The target is a SpoVG family protein from Bacillota, and the binder being designed against it is a nanobody of 117 residues. The site spans several strands, neighboring loops and part of a helix, and mixes hydrophobic side chains with charged ones.

Target sequence: MEITDIRMNLLDNAGGVKAIGSFSLDNSFAVRGMRVMEDKKGRNFVAFPSRERANGDYEDIAFPLSKEFYHQITDAFMKEFHRKQEEMASQEQDKFQDQGQKPTEDVPKPHRGRGR

Starting nanobody: QLQLVESGGGLVQAGGSLRLSCTASGSSNYMGWFRQGPGKEREFVAVINVRFGSTYYVDSVKGRFTISRDNAKNTLYLQMNSLKSEDTAVYYCAALLSPFDWDHGYWGKGTRVTVSS

Co-folded model of the target and the binder:
């Protein structure tokens, strides 16, 4: 199986979620609800689509069964995540230069619960 | 926070068997066993997808070790058969945040297994 399309949107770190995205298999099957998460130590990892159970637990509803396919998916996802972060950083530099001001180091952004 | 408590370790002769248990204070999609031998880094042993039931093992334990789970008791097991001296290690129960992601999860304090020849 070949991963043929990765799509991703960065988020404002809502509840430890850094990005949401999807991928396709052989241009024929889409998997949505992929996330890039941040752990308590600030490290990033890929989480697979899940649903909340009635008891408040979460269960994955789509996931790899082999280590090789896991790495194929997650390596591709993390590569796109870093690319998008670099793109966002460049856009912030351009906006700073347009405003004629240095970036402020401690301006908190409001938390938003949307962006999917 | 998820708490994990291992039990069932001990001293056993080569060729013998042990069954490790792990109780968890909560639930996780992926649970597994890791081990750390003398002077070695912690290594993966086995993982189970708790609800789907799929399992994955490191090659060195395939056919000898069996991971299983009692969902009603929220208890994870590792049945270790045909033990070898190279299986001597501290065995850790783990709850993984993502499948096959050995770097992100919660671990217990471990239970020691010593296999004498």
């Amino acid at each position: 199986m070949e991963i043929t399309d990765i799509r991703m949107n960065l988020l404002d770190n809502a509840g430890g979620v850094k990005a949401i995205g999807s991928f396709s298999l052989d241009n024929s099957f889409a998997v949505r609800g992929m996330r890039v998460m941040e752990d308590k130590k600030g490290r990033n990892f890929v989480a697979f689509p899940s649903r909340e159970r009635a008891n408040g637990d979460y269960e994955d509803i789509a996931f790899p069964l082999s280590k090789e396919f896991y790495h194929q998916i997650t390596d591709a996802f993390m590569k796109e995540f870093h690319r998008k972060q670099e793109e966002m950083a460049s856009q912030e530099q351009d906006k700073f230069q347009d405003q004629g001001q240095k970036p402020t180091e401690d301006v908190p952004k409001p938390h938003r619960g949307r962006g999917r | 926070q998820l708490q994990l408590v291992e039990s069932g370790g001990g001293l056993v002769q080569a060729g013998g068997s042990l069954r490790l248990s792990c109780t968890a204070s909560g639930s996780s999609n992926y649970m597994g066993w890791f081990r750390q031998g003398p002077g070695k880094e912690r290594e993966f042993v086995a993982v189970i997808n708790v609800r789907f039931g799929s399992t994955y093992y490191v090659d060195s334990v395939k056919g000898r070790f069996t991971i299983s789970r009692d969902n009603a008791k929220n208890t994870l097991y590792l049945q270790m058969n045909s033990l070898k001296s190279e299986d001597t290690a501290v065995y850790y129960c783990a709850a993984l945040l993502s499948p096959f992601d050995w770097d992100h999860g919660y671990w217990g304090k471990g239970t020691r297994v010593t296999v004498s020849s």

Every structure and binding effect described here is computed rather than measured. Residues are numbered sequentially along each chain, not by an antibody scheme.

At the start, the nanobody's L97, P99 and F100 lie along a largely hydrophobic stretch of the target that includes F45, F48, P64, L65 and Y70, while its F52 rests on target F63 and L65. Binder N29, Y30 and R51 meet the acidic target pair E59 and D60, and binder D103 and H104 sit by target R43. Each mutant is made from, and compared with, the best design so far: the incumbent.

What does L97→W do?

Prediction: The mutant is far less likely to bind, by the model. Binder L97 rests against target F45, and with tryptophan there the nanobody has no reliable placement. The double ring may be too bulky for the space.

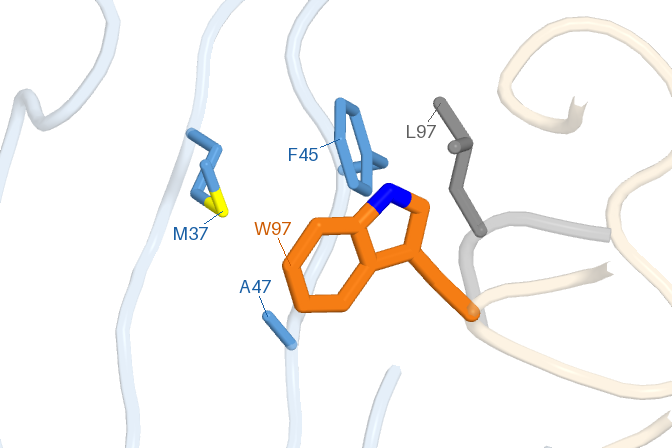
L97→W near target M37, F45 and A47, with the old side chain gray, the new one orange and target residues blue. Only one of the repeated predictions is pictured each time, with dashes for its possible hydrogen bonds; a bond that most other predictions lack is treated as absent in the text.

How does N29→Q fare?

Prediction: This swap is predicted to strengthen binding, and it joins the incumbent. Binder N29 touches target E59 and hydrogen-bonds to D60, whereas Q29 lies against D60 and bonds to its backbone. Binder F100 also picks up target P64. Glutamine's extra methylene plausibly brings the amide within better reach of that backbone.

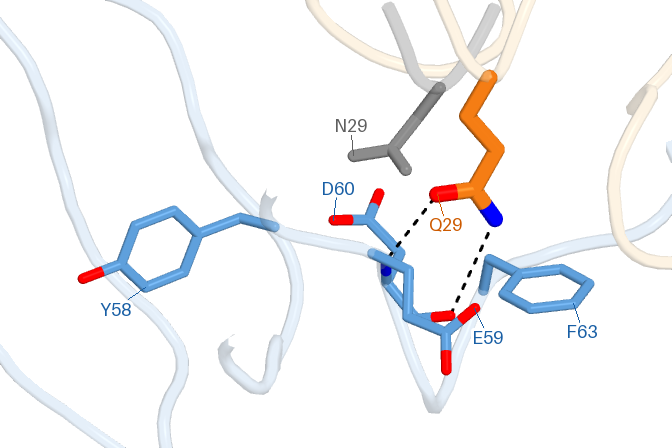
N29→Q beside target Y58, E59, D60 and F63.

What about Q29→F + F100→R + H104→F?

Prediction: Binding is predicted to weaken sharply, and no dependable pose emerges. The swaps remove the side chains that hydrogen-bond to target D60 (Q29) and D39 (H104), along with the F100 ring lying against target P64 through K67 and Y70. Their separate costs cannot be read from this mutant.

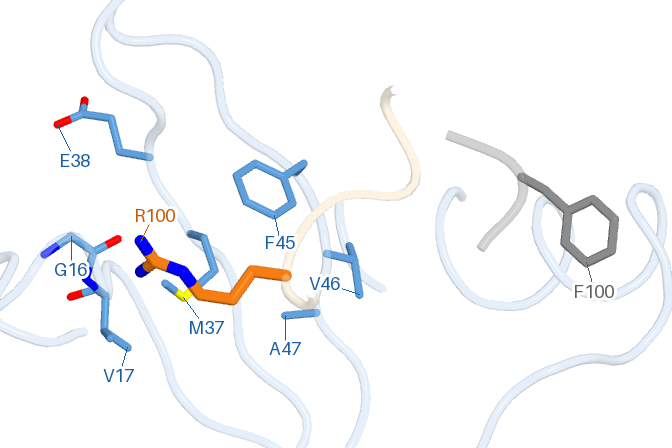
F100→R laid onto the incumbent's pose, with target M37, F45, V46 and A47 among the residues drawn.

What happens with Y30→K + L97→V + S98→L?

Prediction: By the model, this combination is much less likely to bind. In the incumbent, Y30 hydrogen-bonds to target D60, L97 grazes target F45, and S98 bonds to the backbone of target V46. Leucine's side chain cannot make serine's bond, and lysine need not replace tyrosine's just because D60 is acidic. With the mutant's placement uncertain, no one swap can be blamed.

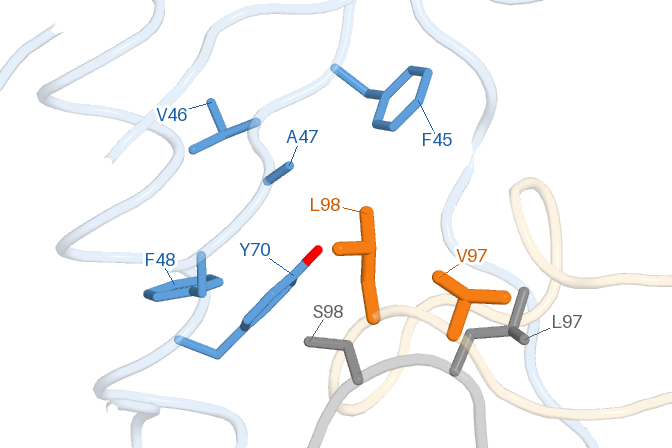
S98→L and L97→V with target F45, V46, A47, F48 and Y70.

Does F52→R change anything?

Prediction: It is predicted to weaken binding. Arginine still lies against target F63 and L65, but a charged group probably suits these hydrophobic neighbors less than a phenyl ring does. Contacts shift elsewhere too: binder D101 gains target Y70 and H104 gains R43, while binder R51, Y56 and S98 lose their links to E59, S66 and V46, respectively.

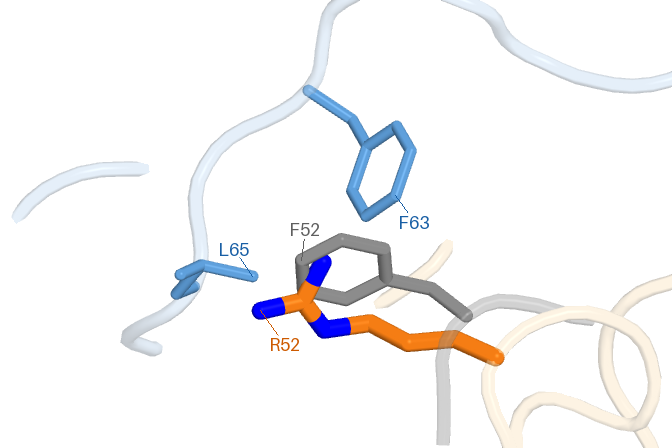
F52→R next to target F63 and L65.

How does Q29→Y + D101→S + H104→S compare?

Prediction: The model makes it far less likely to bind and cannot settle on a complex. Binder D101 only brushes target F45 and Y70, whereas Q29 and H104 hydrogen-bond to target D60 and D39. Disturbing those bonds is a reasonable explanation, though the swaps are not separated.

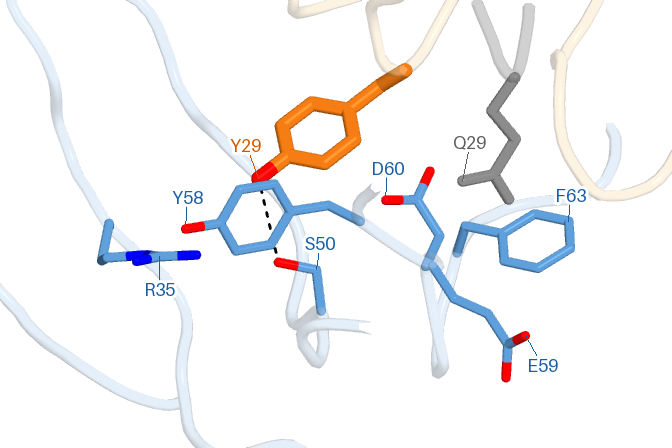
Q29→Y among target R35, S50, Y58, E59, D60 and F63.

What comes of P99→W?

Prediction: A large weakening of binding is predicted. The binder's compact P99 nestles against target F48 and P64, and the tryptophan version finds no convincing fit. Hydrophobic surroundings do not guarantee room for a large ring.

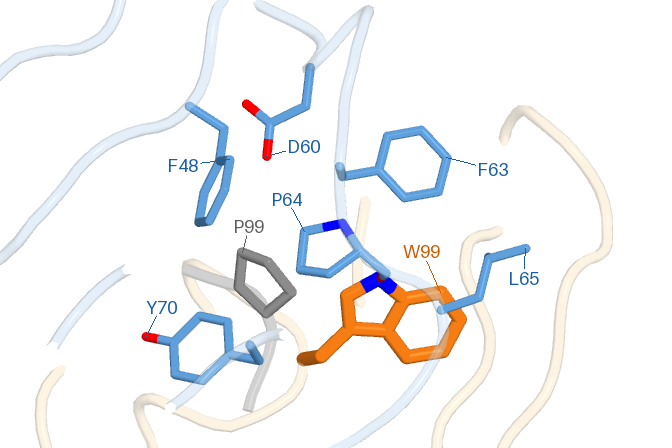
P99→W with target F48, P64, Y70 and their neighbors.

What is the effect of F100→Y?

Prediction: The nanobody becomes much less likely to bind, by the model. Its F100 contacts target P64, L65, S66, K67 and Y70. Tyrosine adds only a hydroxyl, yet no reliable pose remains, perhaps because that group lacks space or a hydrogen-bond partner.

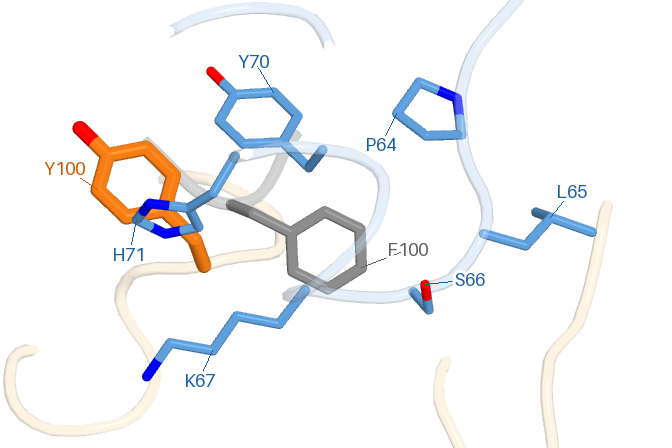
F100→Y beside target P64 through K67, Y70 and H71.

And F100→S?

Prediction: Serine is predicted to weaken binding greatly, leaving the complex ill-defined. Such a small, polar side chain presumably cannot cover the surface that the binder's ring spans between target P64 and Y70.

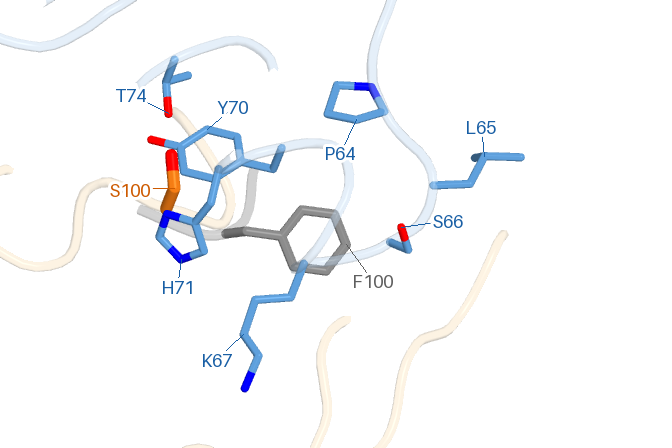
F100→S laid onto the incumbent's pose, near target P64 through K67, Y70, H71 and T74.

Where does F100→V lead?

Prediction: This mutant is far less likely to bind, by the model, and has no trustworthy placement. Valine is hydrophobic but short and branched, which suggests that the surface around target L65 and Y70 needs phenylalanine's reach or flat shape as well.

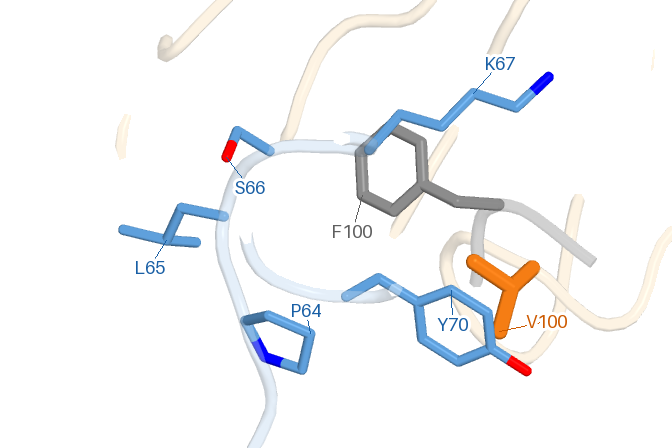
F100→V with target P64, L65, S66, K67 and Y70.

How about F100→Q?

Prediction: Modelled binding weakens severely, with no clear bound arrangement. Glutamine reaches farther than valine, but its flexible, polar side chain seems a poor substitute for a ring against target K67 and Y70.

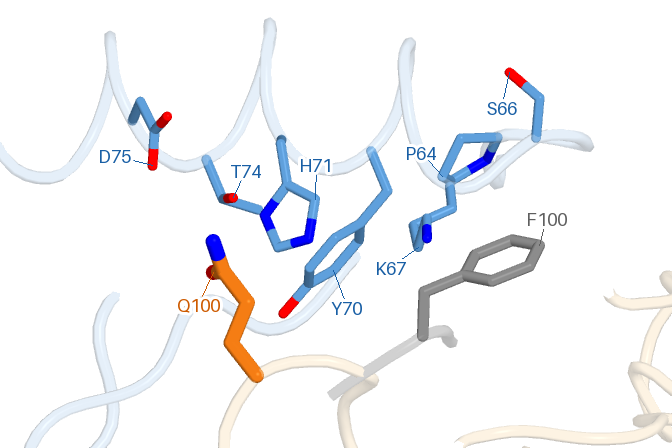
F100→Q laid onto the incumbent's pose, with target P64, S66, K67, Y70 and nearby residues.

What does R51→W + Y56→K + H104→N bring?

Prediction: Together these swaps make binding much less likely, by the model. In the incumbent, R51 touches target E59 and the like-charged R53, Y56 lies on target S66 and K67 and hydrogen-bonds to E68, and H104 engages target D39 and F45. Any relief of repulsion from R53 is apparently outweighed, but without a credible pose the cause stays open.

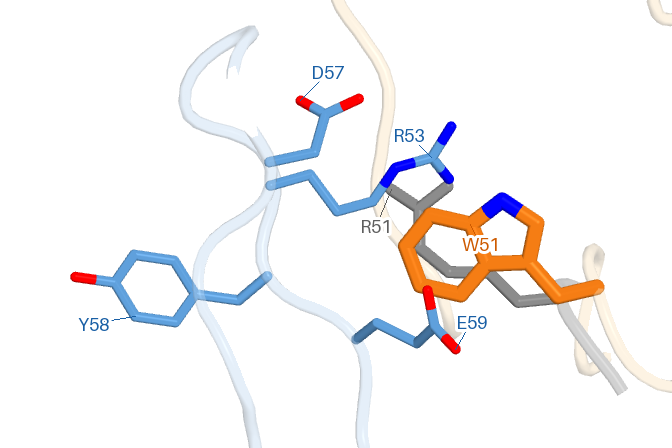
R51→W near target R53, D57, Y58 and E59.

What does F100→R do on its own?

Prediction: It is predicted to weaken binding drastically. The ring's contacts from target P64 to Y70 give way to an unresolved interface, so this swap alone could account for the earlier triple mutant containing it. A positive charge beside target K67 may add to the cost.

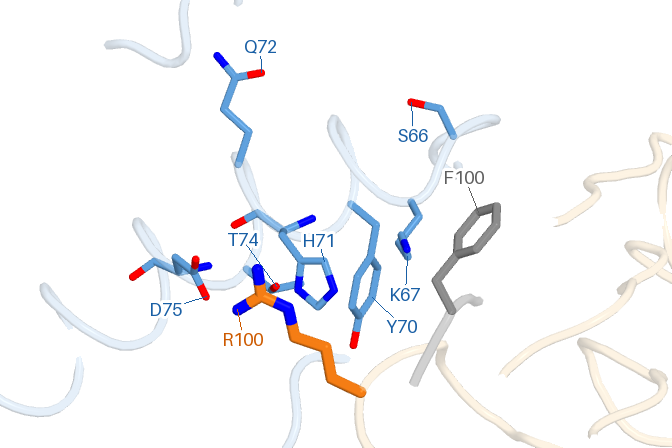
F100→R laid onto the incumbent's pose, with target S66, K67, Y70, H71 and their neighbors.

How does P99→E turn out?

Prediction: The mutant is more likely to bind, by the model, and becomes the incumbent. Where proline sits against target F48 and P64, glutamate only skims P64. Binder R51 gains a salt bridge to target E59, but S98 loses its bond to target V46, Y56 loses S66, and F100 loses P64. The salt bridge may help, though the contacts do not really explain the gain.

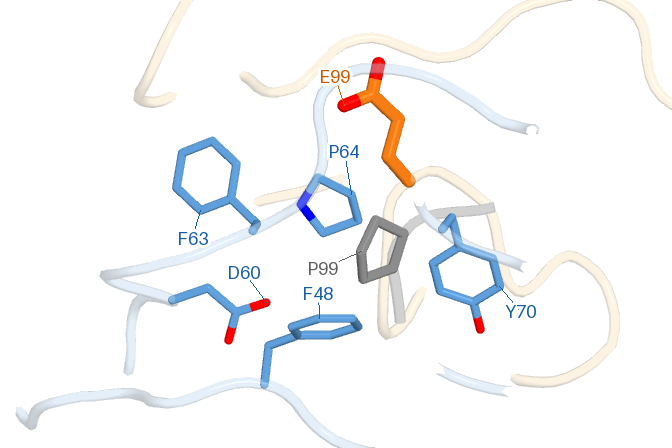
P99→E among target F48, D60, F63, P64 and Y70.

What follows from S98→I + E99→P + W102→E?

Prediction: The trio is predicted to strengthen binding, and all three swaps are carried forward. Binder S98 has only a glancing contact with target Y70, whereas I98 fits against F45, A47, F48 and Y70. The restored P99 regains target F48 and P64, while E102 has no steady partner in place of W102's contact with target K67. Elsewhere, binder N49, Y56 and D103 gain contacts with target F63, S66 and R43, respectively, and L97 leaves F45. Isoleucine's hydrophobic packing is an attractive explanation, but no mutant isolates it.

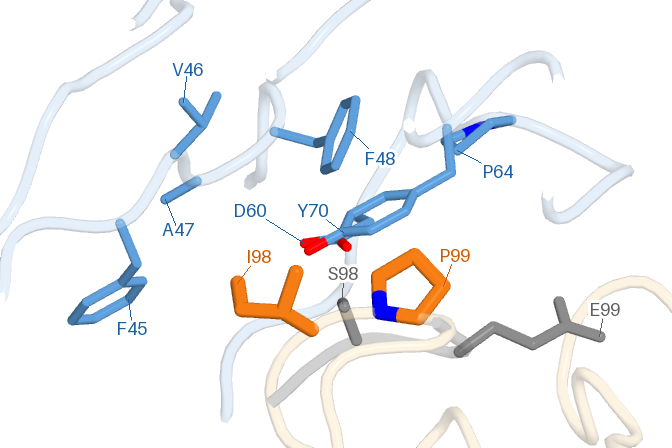
S98→I and E99→P with target F45 through F48, D60, P64 and Y70.

What happens with D103→W?

Prediction: Binding is far less likely, by the model. Binder D103 forms a salt bridge with target R43, and tryptophan keeps contact with R43 but loses the charge pairing. Binder F44 gains target K67, while I98 loses target F48 and F100 loses L65. The missing salt bridge and looser hydrophobic packing may both contribute.

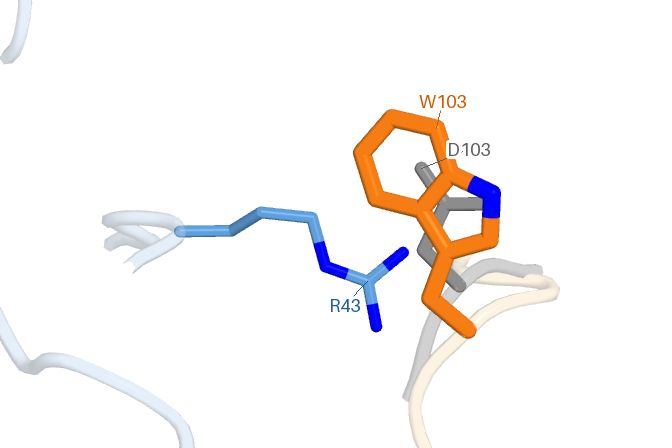
D103→W beside target R43.

The best design overall carries N29→Q + S98→I + W102→E, with position 99 back at its original proline. By the model, it is far more likely to bind than the starting nanobody, and its interface is predicted with confidence.

Final nanobody: QLQLVESGGGLVQAGGSLRLSCTASGSSQYMGWFRQGPGKEREFVAVINVRFGSTYYVDSVKGRFTISRDNAKNTLYLQMNSLKSEDTAVYYCAALLIPFDEDHGYWGKGTRVTVSS

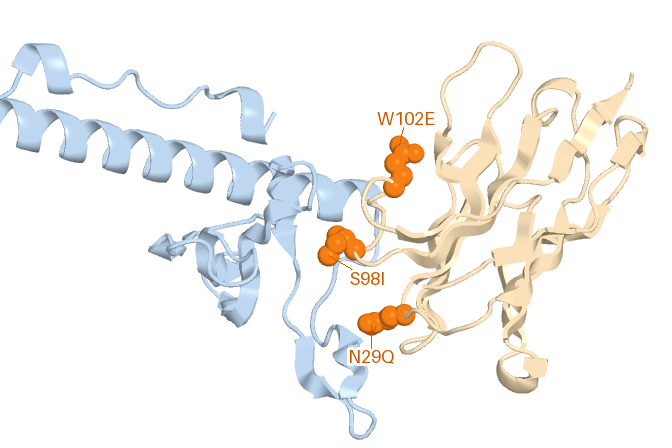
The whole final complex, with the target pale blue, the binder pale orange and side chains that differ from the start as orange spheres.

Against this target, the predictions favor a closely fitted hydrophobic center. Binder position 100 wants phenylalanine against target L65 through K67 and Y70, with tyrosine, serine, valine, glutamine and arginine all strongly disfavored. Binder position 52 prefers phenylalanine to arginine against target F63 and L65. The binder's I98 and P99 cover the patch around target F48, although their support comes jointly with E102, and glutamate beats proline at 99 when S98 and W102 are present.

Around that center, the predictions favor matched polar partners: glutamine at 29 for the backbone of target D60, and aspartate at 103 for target R43. Binder Y30, R51, Y56 and H104 pair with target D60, E59, E68 and D39, respectively, and look worth keeping, though they are changed only in combinations. The swaps to avoid are those that replace F100, put arginine at 52, or introduce tryptophan at 97, 99 or 103.